# Side-chain changes in a minibinder against a Crucibulum laeve acyl-CoA N-acyltransferase

Target, acyl-CoA N-acyltransferase: MFTTDRLHLRAWREGDDENILSLFNNAHLAPSFAPDFIVPRGPKHKEFMNKMAEDALMYCVIEEKETNKYMGVVGFENKPDGKNRRGQFVIGMLPEFWRKGYGEEASRFVIDYGFRSLGLHRISLGVFEGNDRAIALYRRLGFVDEGTLRKQLWKDGGWWDVYLMGLLEDEWATAQKSTTASGR

Starting binder: SDDEKEWIEEAMEWMMAMMQRFVENGSMTYEDMKEMLEEGVAEGNEEAARMLRNFEEWWEAQQ

The two are predicted to dock like this:
């Protein structure tokens, strides 16, 4: 289990698919469309979620330190690749926790862990067009634009682009020295 | 709320991308993913129905 100033980051474990559904159903997102949509119930959803967690290089549940409330997930969704030392970054948070610096706090920890402890050379991500909040977060973290997968996602009768962004270990190391020297 | 609507779109996009990846790399079959969504539809989940339509339309486009 990892700890930041305000967060616990814990490993995904069997039963989190059920616990996450239970937390969603009891959260401020009470409308039926939110919890049931993200993690549909049934044997196949359990298989899907467990395969996602098993295949990932690193997949953590984000919990608020003081309350142990489920807040979201963060990690590297790619399979381990020791030859190329890459991480495909992912973060998702419940909206009640947005705009409070939690996403940045979790992201900085995991990115730093990826470079320092997992020996990653490169961290990358895809972000769907129109997700300005996520794009702004990634830019604050130091991610650089690397291109566009045009018309990558089919949604509601149309195609949407996916923007590609990347971050190199030496870029992160340089930025952390500047941040540490200035005190933020 | 507007934040909840935005969150639903993000979640749908993320789930669609993961489901497509799993089908493309063979981790799960199209039929397994479809069955998962159909369970949600049977429970009356309107967003599961929307995701199922999107997933089926995507699959048909791959053929």
């Amino acid at each position: 289990m990892f700890t930041t100033d305000r967060l616990h980051l814990r490993a995904w474990r069997e039963g989190d698919d059920e616990n996450i559904l239970s937390l969603f159903n009891n959260a401020h997102l009470a409308p039926s469309f939110a919890p049931d949509f993200i993690v549909p119930r049934g044997p196949k959803h359990k298989e899907f979620m467990n395969k996602m967690a098993e295949d990932a290089l690193m997949y953590c549940v984000i919990e608020e330190k003081e309350t142990n409330k489920y807040m979201g997930v963060v990690g590297f969704e790619n399979k381990p690749d020791g030859k190329n030392r890459r991480g495909q970054f992912v973060i998702g948070m419940l909206p009640e926790f947005w705009r409070k610096g939690y996403g940045e706090e979790a992201s900085r920890f995991v990115i730093d862990y990826g470079f320092r402890s997992l020996g990653l050379h490169r961290i990358s991500l895809g972000v769907f067009e129109g997700n300005d909040r996520a794009i702004a977060l990634y830019r604050r973290l130091g991610f650089v634009d690397e291109g566009t997968l045009r018309k990558q996602l089919w949604k509601d009768g149309g195609w949407w682009d996916v923007y590609l962004m990347g971050l190199l270990e030496d870029e992160w190391a340089t930025a952390q020295k500047s941040t540490t020297a200035s005190g933020r | 709320s507007d934040d909840e609507k935005e969150w639903i779109e993000e979640a749908m996009e993320w789930m669609m991308a993961m489901m497509q990846r799993f089908v493309e790399n063979g981790s799960m079959t199209y039929e397994d993913m479809k069955e998962m969504l159909e369970e949600g539809v049977a429970e009356g989940n309107e967003e599961a129905a929307r995701m199922l339509r999107n997933f089926e339309e995507w699959w048909e486009a791959q053929q």

All structures and outcomes described here were predicted by computation, not measured.

## Trial 1: W7F/S27K/A61L

W7F/S27K/A61L shifted predicted binding favorably and became the working design. In the binder's first helix, Phe7 kept the tryptophan's contacts with target Leu94, Pro95 and Trp98, exchanging Ala34 for Phe33. Lys27, in a loop, added a salt bridge to target Asp55, although it lay near Lys79. In the third helix, Leu61 reached target Trp154 and Trp159, which alanine had not. The added charge pairing and nonpolar burial could both have contributed.

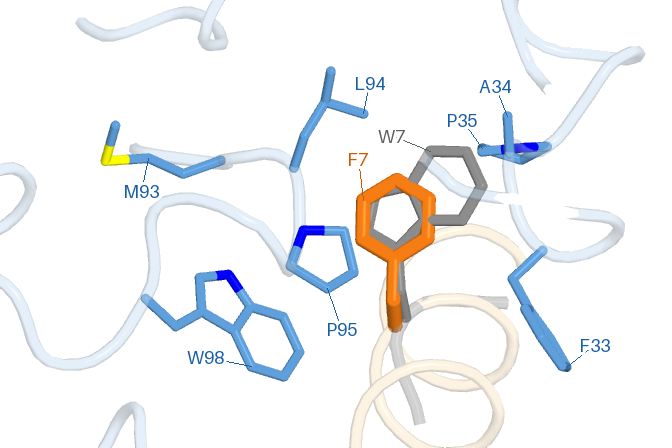
W7F is shown with target Phe33, Leu94, Pro95 and Trp98, with the old side chain gray, the new one orange and target residues blue. The close-ups each come from a single predicted structure, whose polar contacts are dashed; a bond that most other predictions lack is treated as absent in the text.

## Trial 2: M12V/E57L/L61E

M12V/E57L/L61E greatly weakened predicted affinity and was discarded. No reliable binding arrangement emerged. Binder Met12 had only grazed target Phe37, whereas Glu57 had hydrogen-bonded to Trp154 and Leu61 had covered Trp154 and Trp159. Exchanging the polar and nonpolar roles of these two third-helix positions plausibly disrupted the fit to the tryptophans.

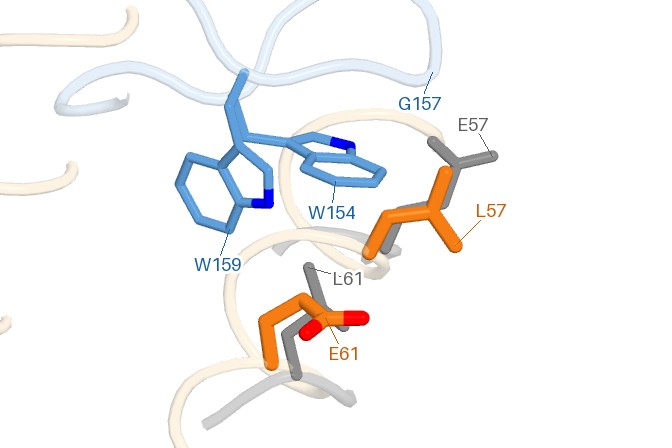
E57L and L61E are shown with target Trp154, Gly157 and Trp159.

## Trial 3: F7K/E35A

Given F7K/E35A, the binder was expected to bind far worse, and the working design was retained. The complex could not be modelled with confidence. Binder Phe7 had rested among target Phe33, Leu94, Pro95 and Trp98, a nonpolar setting in which lysine's charge would be costly to bury. This seemed a likelier cause than removing the second-helix Glu35 contact with target Lys44.

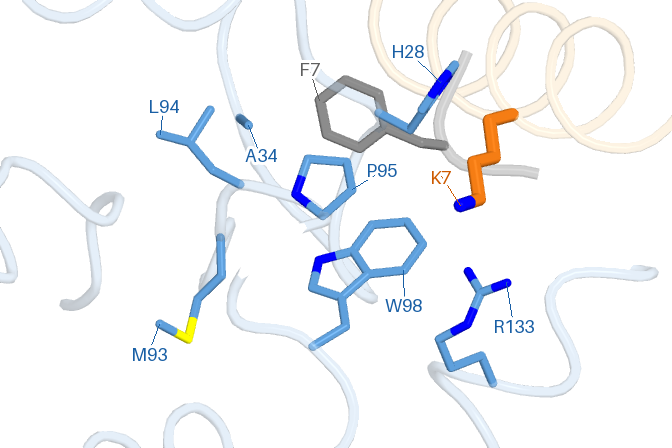
F7K is shown with target Leu94, Pro95 and Trp98.

## Trial 4: A11M/E13R/M15V

In the computational screen, A11M/E13R/M15V was predicted to weaken binding and was not kept. All three changes lay in the first helix. Arg13 preserved packing on target Phe128, Leu153 and Lys155, but replaced the salt bridge to Lys155 with a probably repulsive pairing. Val15 lost methionine's contacts with target Ile38 and Phe48. Both it and Met11, formerly an alanine at the fringe of Phe37 and Ile38, met target Phe24 instead.

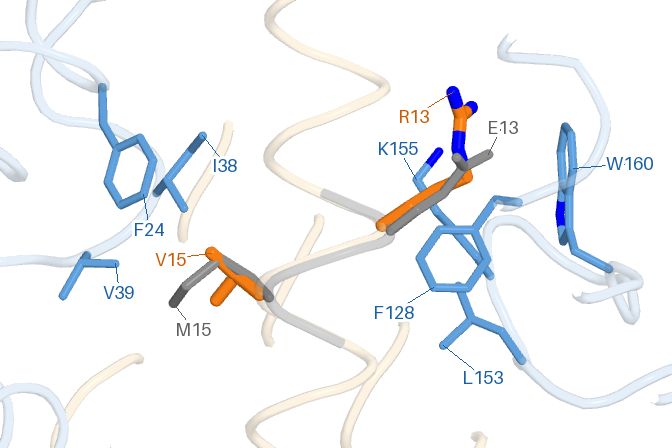
E13R and M15V are shown with target Phe24, Ile38, Phe128 and Lys155.

## Trial 5: E10S/E13P/E39Q

E10S/E13P/E39Q appeared to leave predicted affinity much lower and was rejected. The binder's placement became uncertain. Its Glu10 had hydrogen-bonded to target Asn131 and paired with Arg133, and Glu13 had paired with Lys155, while Glu39 had only skirted Gly42 and Pro43. Beyond removing these charges, the changes put proline, which lacks a backbone hydrogen-bond donor, inside the first helix and may have distorted it.

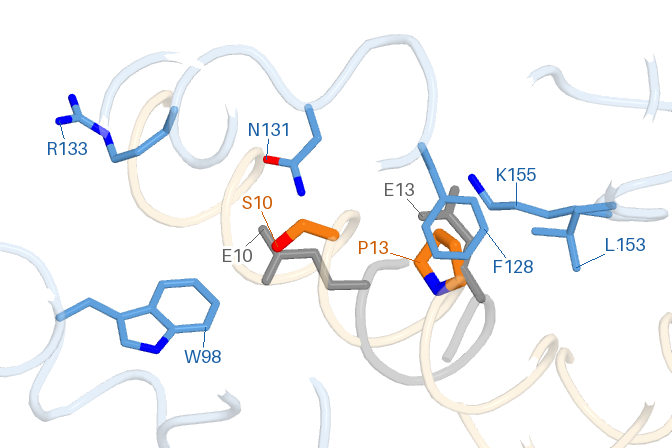
E13P and E10S are shown with target Phe128, Asn131, Arg133 and Lys155.

## Trial 6: M15L/M28R/M33I

Placed in the working design, M15L/M28R/M33I shifted modelled binding unfavorably and was dropped. All three binder methionines had touched target Phe48. Leu15 met Phe24 and Phe37 instead, Arg28 in the loop scarcely reached Phe48, and Ile33 in the second helix had no stable target contact. Binder Met19 also left Phe48, suggesting that the loss of nonpolar cover around this ring was responsible.

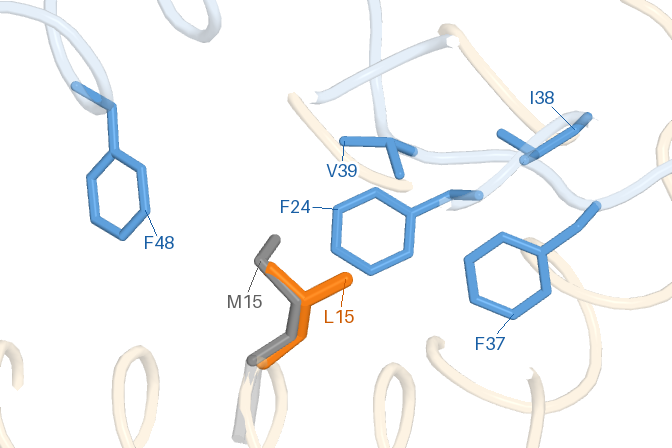
M15L is shown with target Phe24, Phe37, Ile38 and Phe48.

## Trial 7: E6R/A11L/E57R

E6R/A11L/E57R markedly reduced computed affinity and was not adopted. Binder Arg6 still lay against target Trp98 but lost the salt bridge to Arg133. Arg57 remained on target Trp154 without glutamate's hydrogen bond, and binder Trp58 lost contact with that residue. Leu11 packed against target Phe24 and Phe37, apparently without compensating for the lost polar interactions.

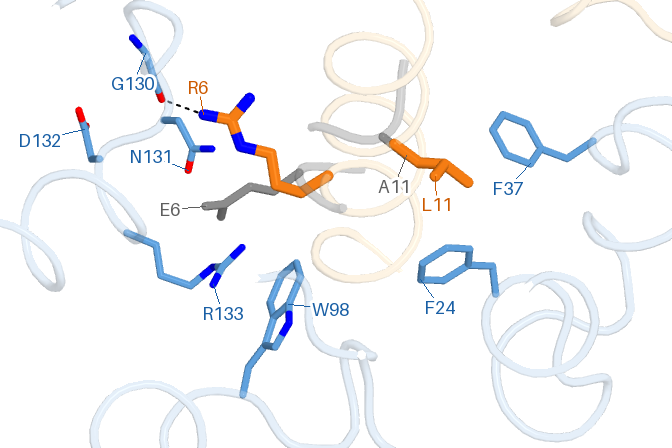
E6R and A11L are shown with target Phe24, Phe37, Trp98 and Arg133.

## Trial 8: D3G/K5F/E13D

With D3G/K5F/E13D, the binder was predicted to bind much worse, so the working design stood. No dependable complex was obtained. Binder Asp3 had touched target Trp98 and paired with Arg99, whereas Lys5 had no persistent partner. Asp13 kept glutamate's charge on a shorter side chain, perhaps ill suited to target Phe128, Leu153 and Lys155. Glycine and aspartate could also have destabilized the first helix.

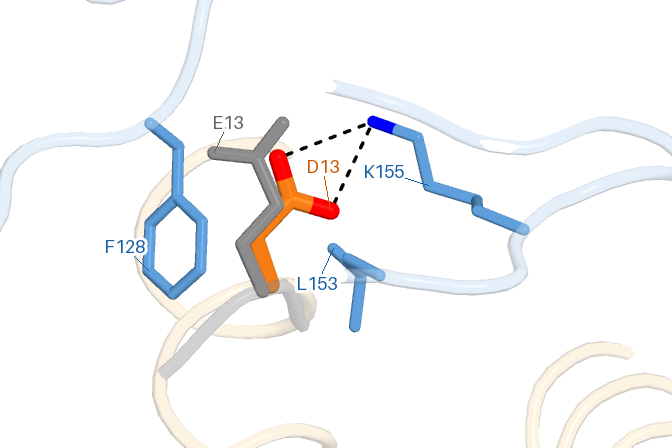
E13D is shown with target Phe128, Leu153 and Lys155.

## Trial 9: E4K/M12R/E39D

E4K/M12R/E39D was predicted to weaken binding and was set aside. Binder Lys4 kept its contact with target Phe33 and added a hydrogen bond to Ser32, while binder Phe7 lost Phe33. Arg12 gained a salt bridge to target Asp156 but approached the like charge of Lys155. Asp39 remained peripheral. These mixed contacts did not clearly explain the decline.

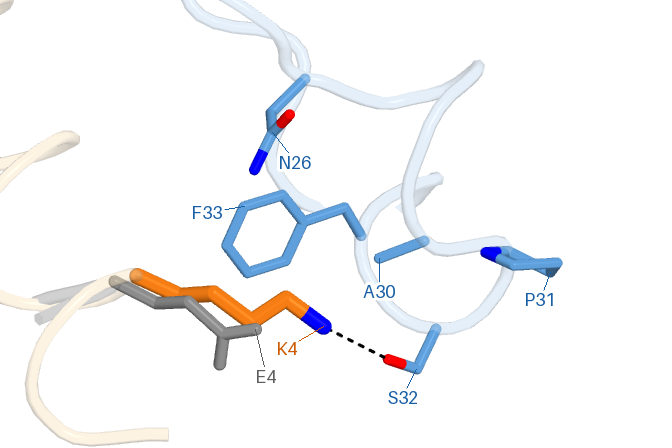
E4K is shown with target Ser32 and Phe33.

## Trial 10: M15I/Q20L/E39D

M15I/Q20L/E39D seemed to leave computed affinity lower and was not carried forward. Binder Ile15 lost target Ile38 and only brushed Phe48, while positions 20 and 39 stayed marginal to the interface. Valine, leucine and isoleucine at position 15 had now each reduced Phe48 contact, suggesting a need for methionine's flexible reach, although none was tested alone.

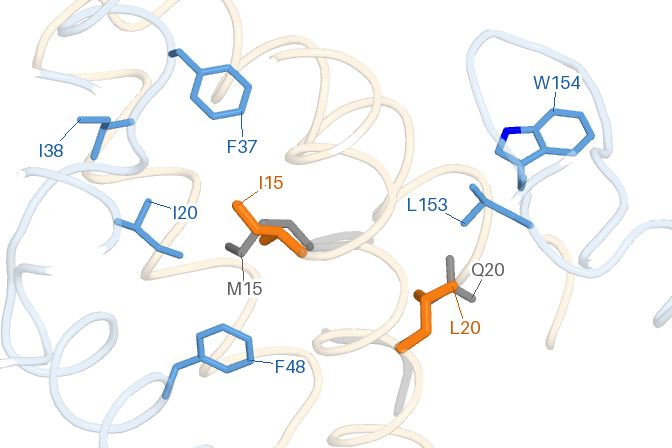
M15I and Q20L are shown with target Ile38, Phe48, Leu153 and Trp154.

## Trial 11: E9F/E13M/F22Y

Introducing E9F/E13M/F22Y shifted predicted binding unfavorably, and the working design was unchanged. Binder Phe9 and Met13 both reached target Trp160, but gave up their salt bridges to Lys155. Tyr22 gained a hydrogen bond to target Asp55 and lost packing on Lys51, with which binder Lys27 also stopped hydrogen-bonding. Leaving Lys155 without these polar partners may have outweighed the added packing.

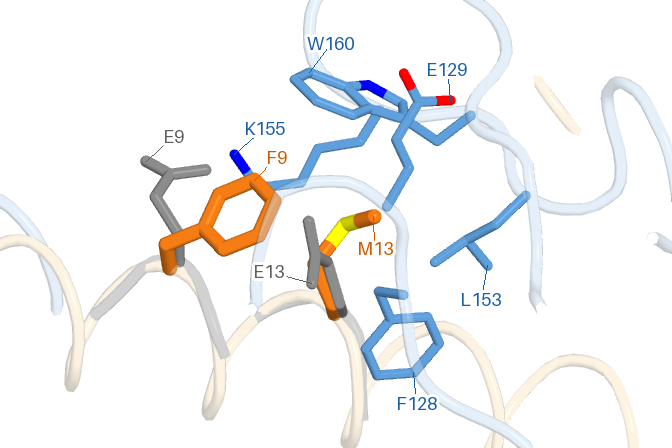
E13M and E9F are shown with target Phe128, Lys155 and Trp160.

## Trial 12: D3E/E13Q/L61F

D3E/E13Q/L61F weakened modelled affinity and was discarded. Binder Glu3 preserved the contacts with target Trp98 and Arg99, and Phe61 those with Trp154 and Trp159. Gln13 packed as glutamate had, but formed neither a salt bridge nor a hydrogen bond with target Lys155. That was the most evident loss, although binder Phe7 also left target Phe33.

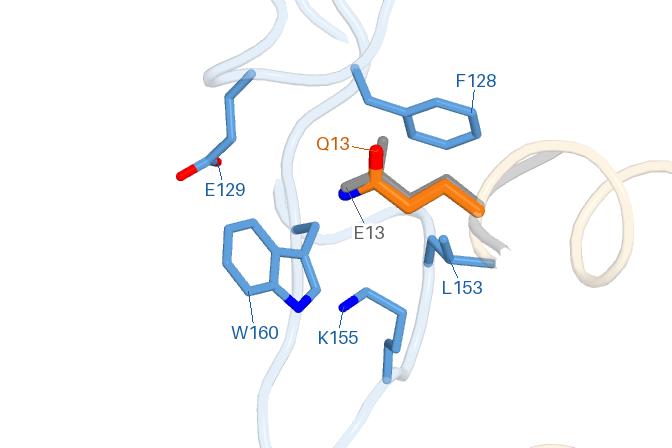
E13Q is shown with target Phe128, Leu153 and Lys155.

## Trial 13: E13T/M16L/A17Y

Given E13T/M16L/A17Y, the binder was expected to bind better, and this became the working design. Binder Thr13 replaced the salt bridge to target Lys155 with a hydrogen bond, so a negative charge here was not indispensable. Leu16 settled on target Leu153 and Lys155, and Tyr17 on Phe128, Gln152 and Leu153, where their predecessors had made only glancing contact. Binder Gln20 also gained a hydrogen bond to the backbone of target Trp154. Fuller packing with a polar partner retained for Lys155 plausibly explained the gain.

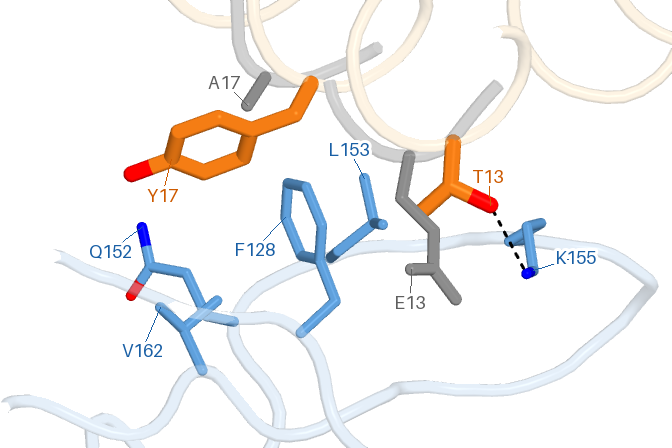
E13T and A17Y are shown with target Phe128, Gln152, Leu153 and Lys155.

## Trial 14: L16Q/E39D

L16Q/E39D was predicted to leave binding about the same and was not adopted. Binder Gln16 kept target Leu153 but lost Lys155, and Asp39 stayed at the edge of the interface, near target Pro40 and Arg41. Both positions appeared tolerant, hinting that the preceding gain owed more to Thr13 or Tyr17 than to Leu16.

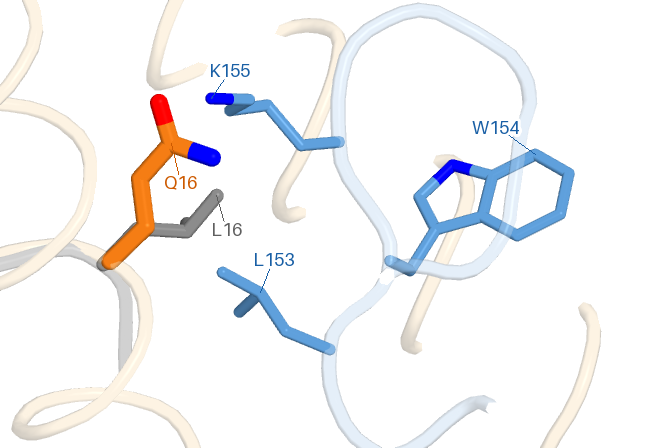
L16Q is shown with target Leu153, Trp154 and Lys155.

## Trial 15: K5E/N54S

K5E/N54S appeared to leave predicted affinity higher and was taken into the working design. Binder position 5 had no lasting target contact with either residue. In the third helix, Ser54 kept the hydrogen bond to the backbone of target Asp156, but lost asparagine's additional bond to Asp156 and its packing on Lys155. The contacts did not account for the improvement.

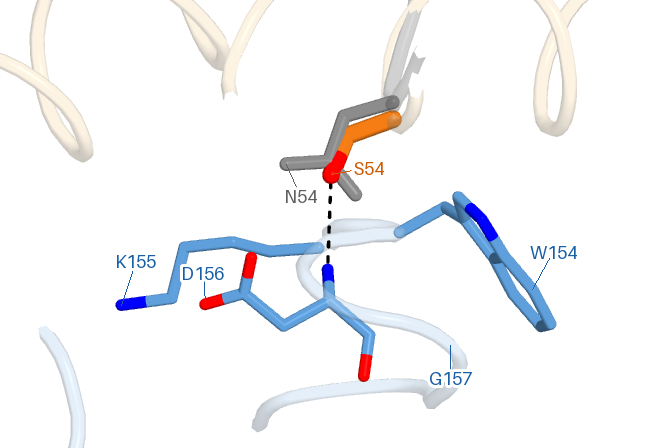
N54S is shown with target Lys155 and Asp156.

## Trial 16: F7L/E9G/A48R

In the working design, F7L/E9G/A48R shifted computed binding very unfavorably and was rejected. The binder moved on the target. Its Leu7 touched target Trp98 and Arg133 but lost Phe37, Leu94 and Pro95, Gly9 gave up the salt bridge to Lys155, and third-helix Arg48 met Val39. Binder Asp3 and Glu6 also left Trp98. Losing the aromatic ring and adding a flexible glycine may together have unseated the first helix.

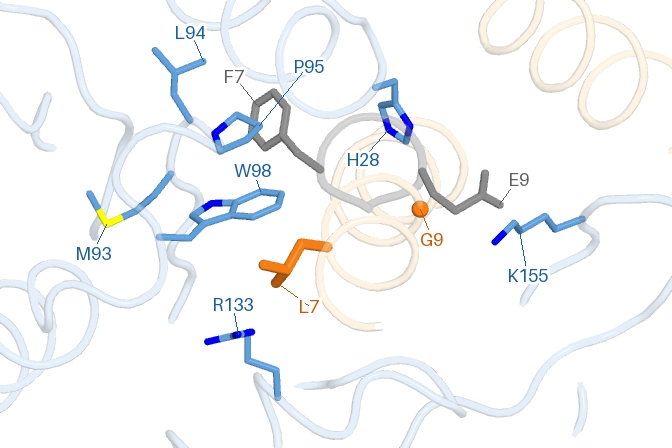
F7L and E9G are shown with target Leu94, Pro95, Trp98 and Lys155.

## Trial 17: M28P/S54R

M28P/S54R sharply weakened predicted affinity and was not kept. Binder Pro28 lost methionine's packing on target Glu47, Phe48 and Lys51. Arg54 touched target Lys155 and formed a salt bridge with Asp156, but lacked serine's hydrogen bond to its backbone. The binder shifted, and its Phe7 and Ile8 left target Phe37. As with arginine at position 28, uncovering Phe48 probably contributed, although the bulk of Arg54 could also have mattered.

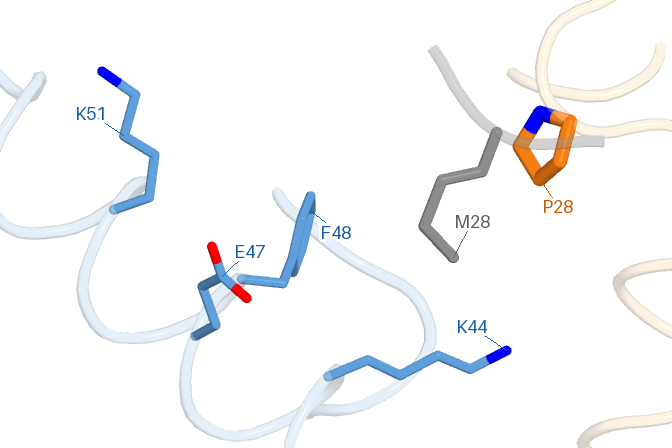
M28P is shown with target Glu47, Phe48 and Lys51.

## Final design and the target's preferences

The best design combined the changes from trials 1, 13 and 15, K5E/W7F/E13T/M16L/A17Y/S27K/N54S/A61L. It was predicted to bind far better than the starting binder, with a confidently modelled interface.

Final binder: SDDEEEFIEEAMTWMLYMMQRFVENGKMTYEDMKEMLEEGVAEGNEEAARMLRSFEEWWELQQ

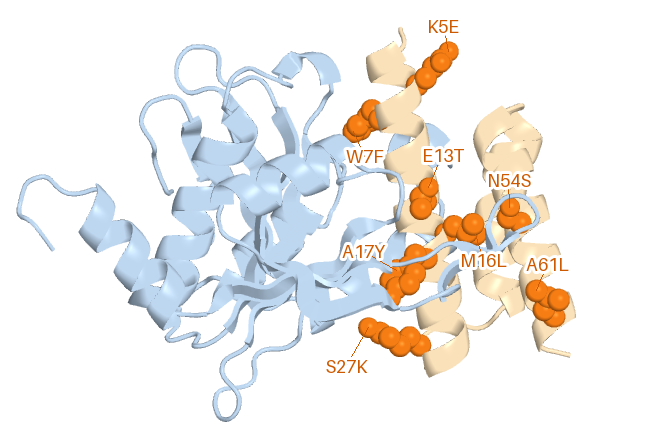
The whole final complex is shown with the target pale blue, the binder pale orange and side chains differing from the start as orange spheres.

The predictions favored nonpolar cover of several aromatic patches, although grouped changes left individual contributions uncertain. Binder position 7 suited an aromatic ring against target Leu94, Pro95 and Trp98. Methionines at binder positions 15, 28 and 33 surrounded target Phe48, together with Met18, Met19, Phe22 and Met36. Binder Tyr17 covered target Phe128 and Leu153, and Leu61 covered Trp154 and Trp159.

Around these patches, the favored designs placed acidic binder residues at positions 3, 6, 9 and 10 opposite target Arg99, Arg133 and Lys155, and Lys27 opposite Asp55. Hydrogen bonds ran from binder Thr13 to target Lys155, from the small Ser54 to the Asp156 backbone, and from Glu57 to Trp154. Binder positions 16 and 39 appeared more permissive.

The predictions disfavored designs with lysine or leucine at binder position 7, branched replacements at 15, larger residues at 11, arginine at 6, 13, 54 or 57, or loss of Met28. They also argued against proline or glycine in the first helix, and against gaining contacts at the expense of packing on target Phe48 or polar partners for Lys155.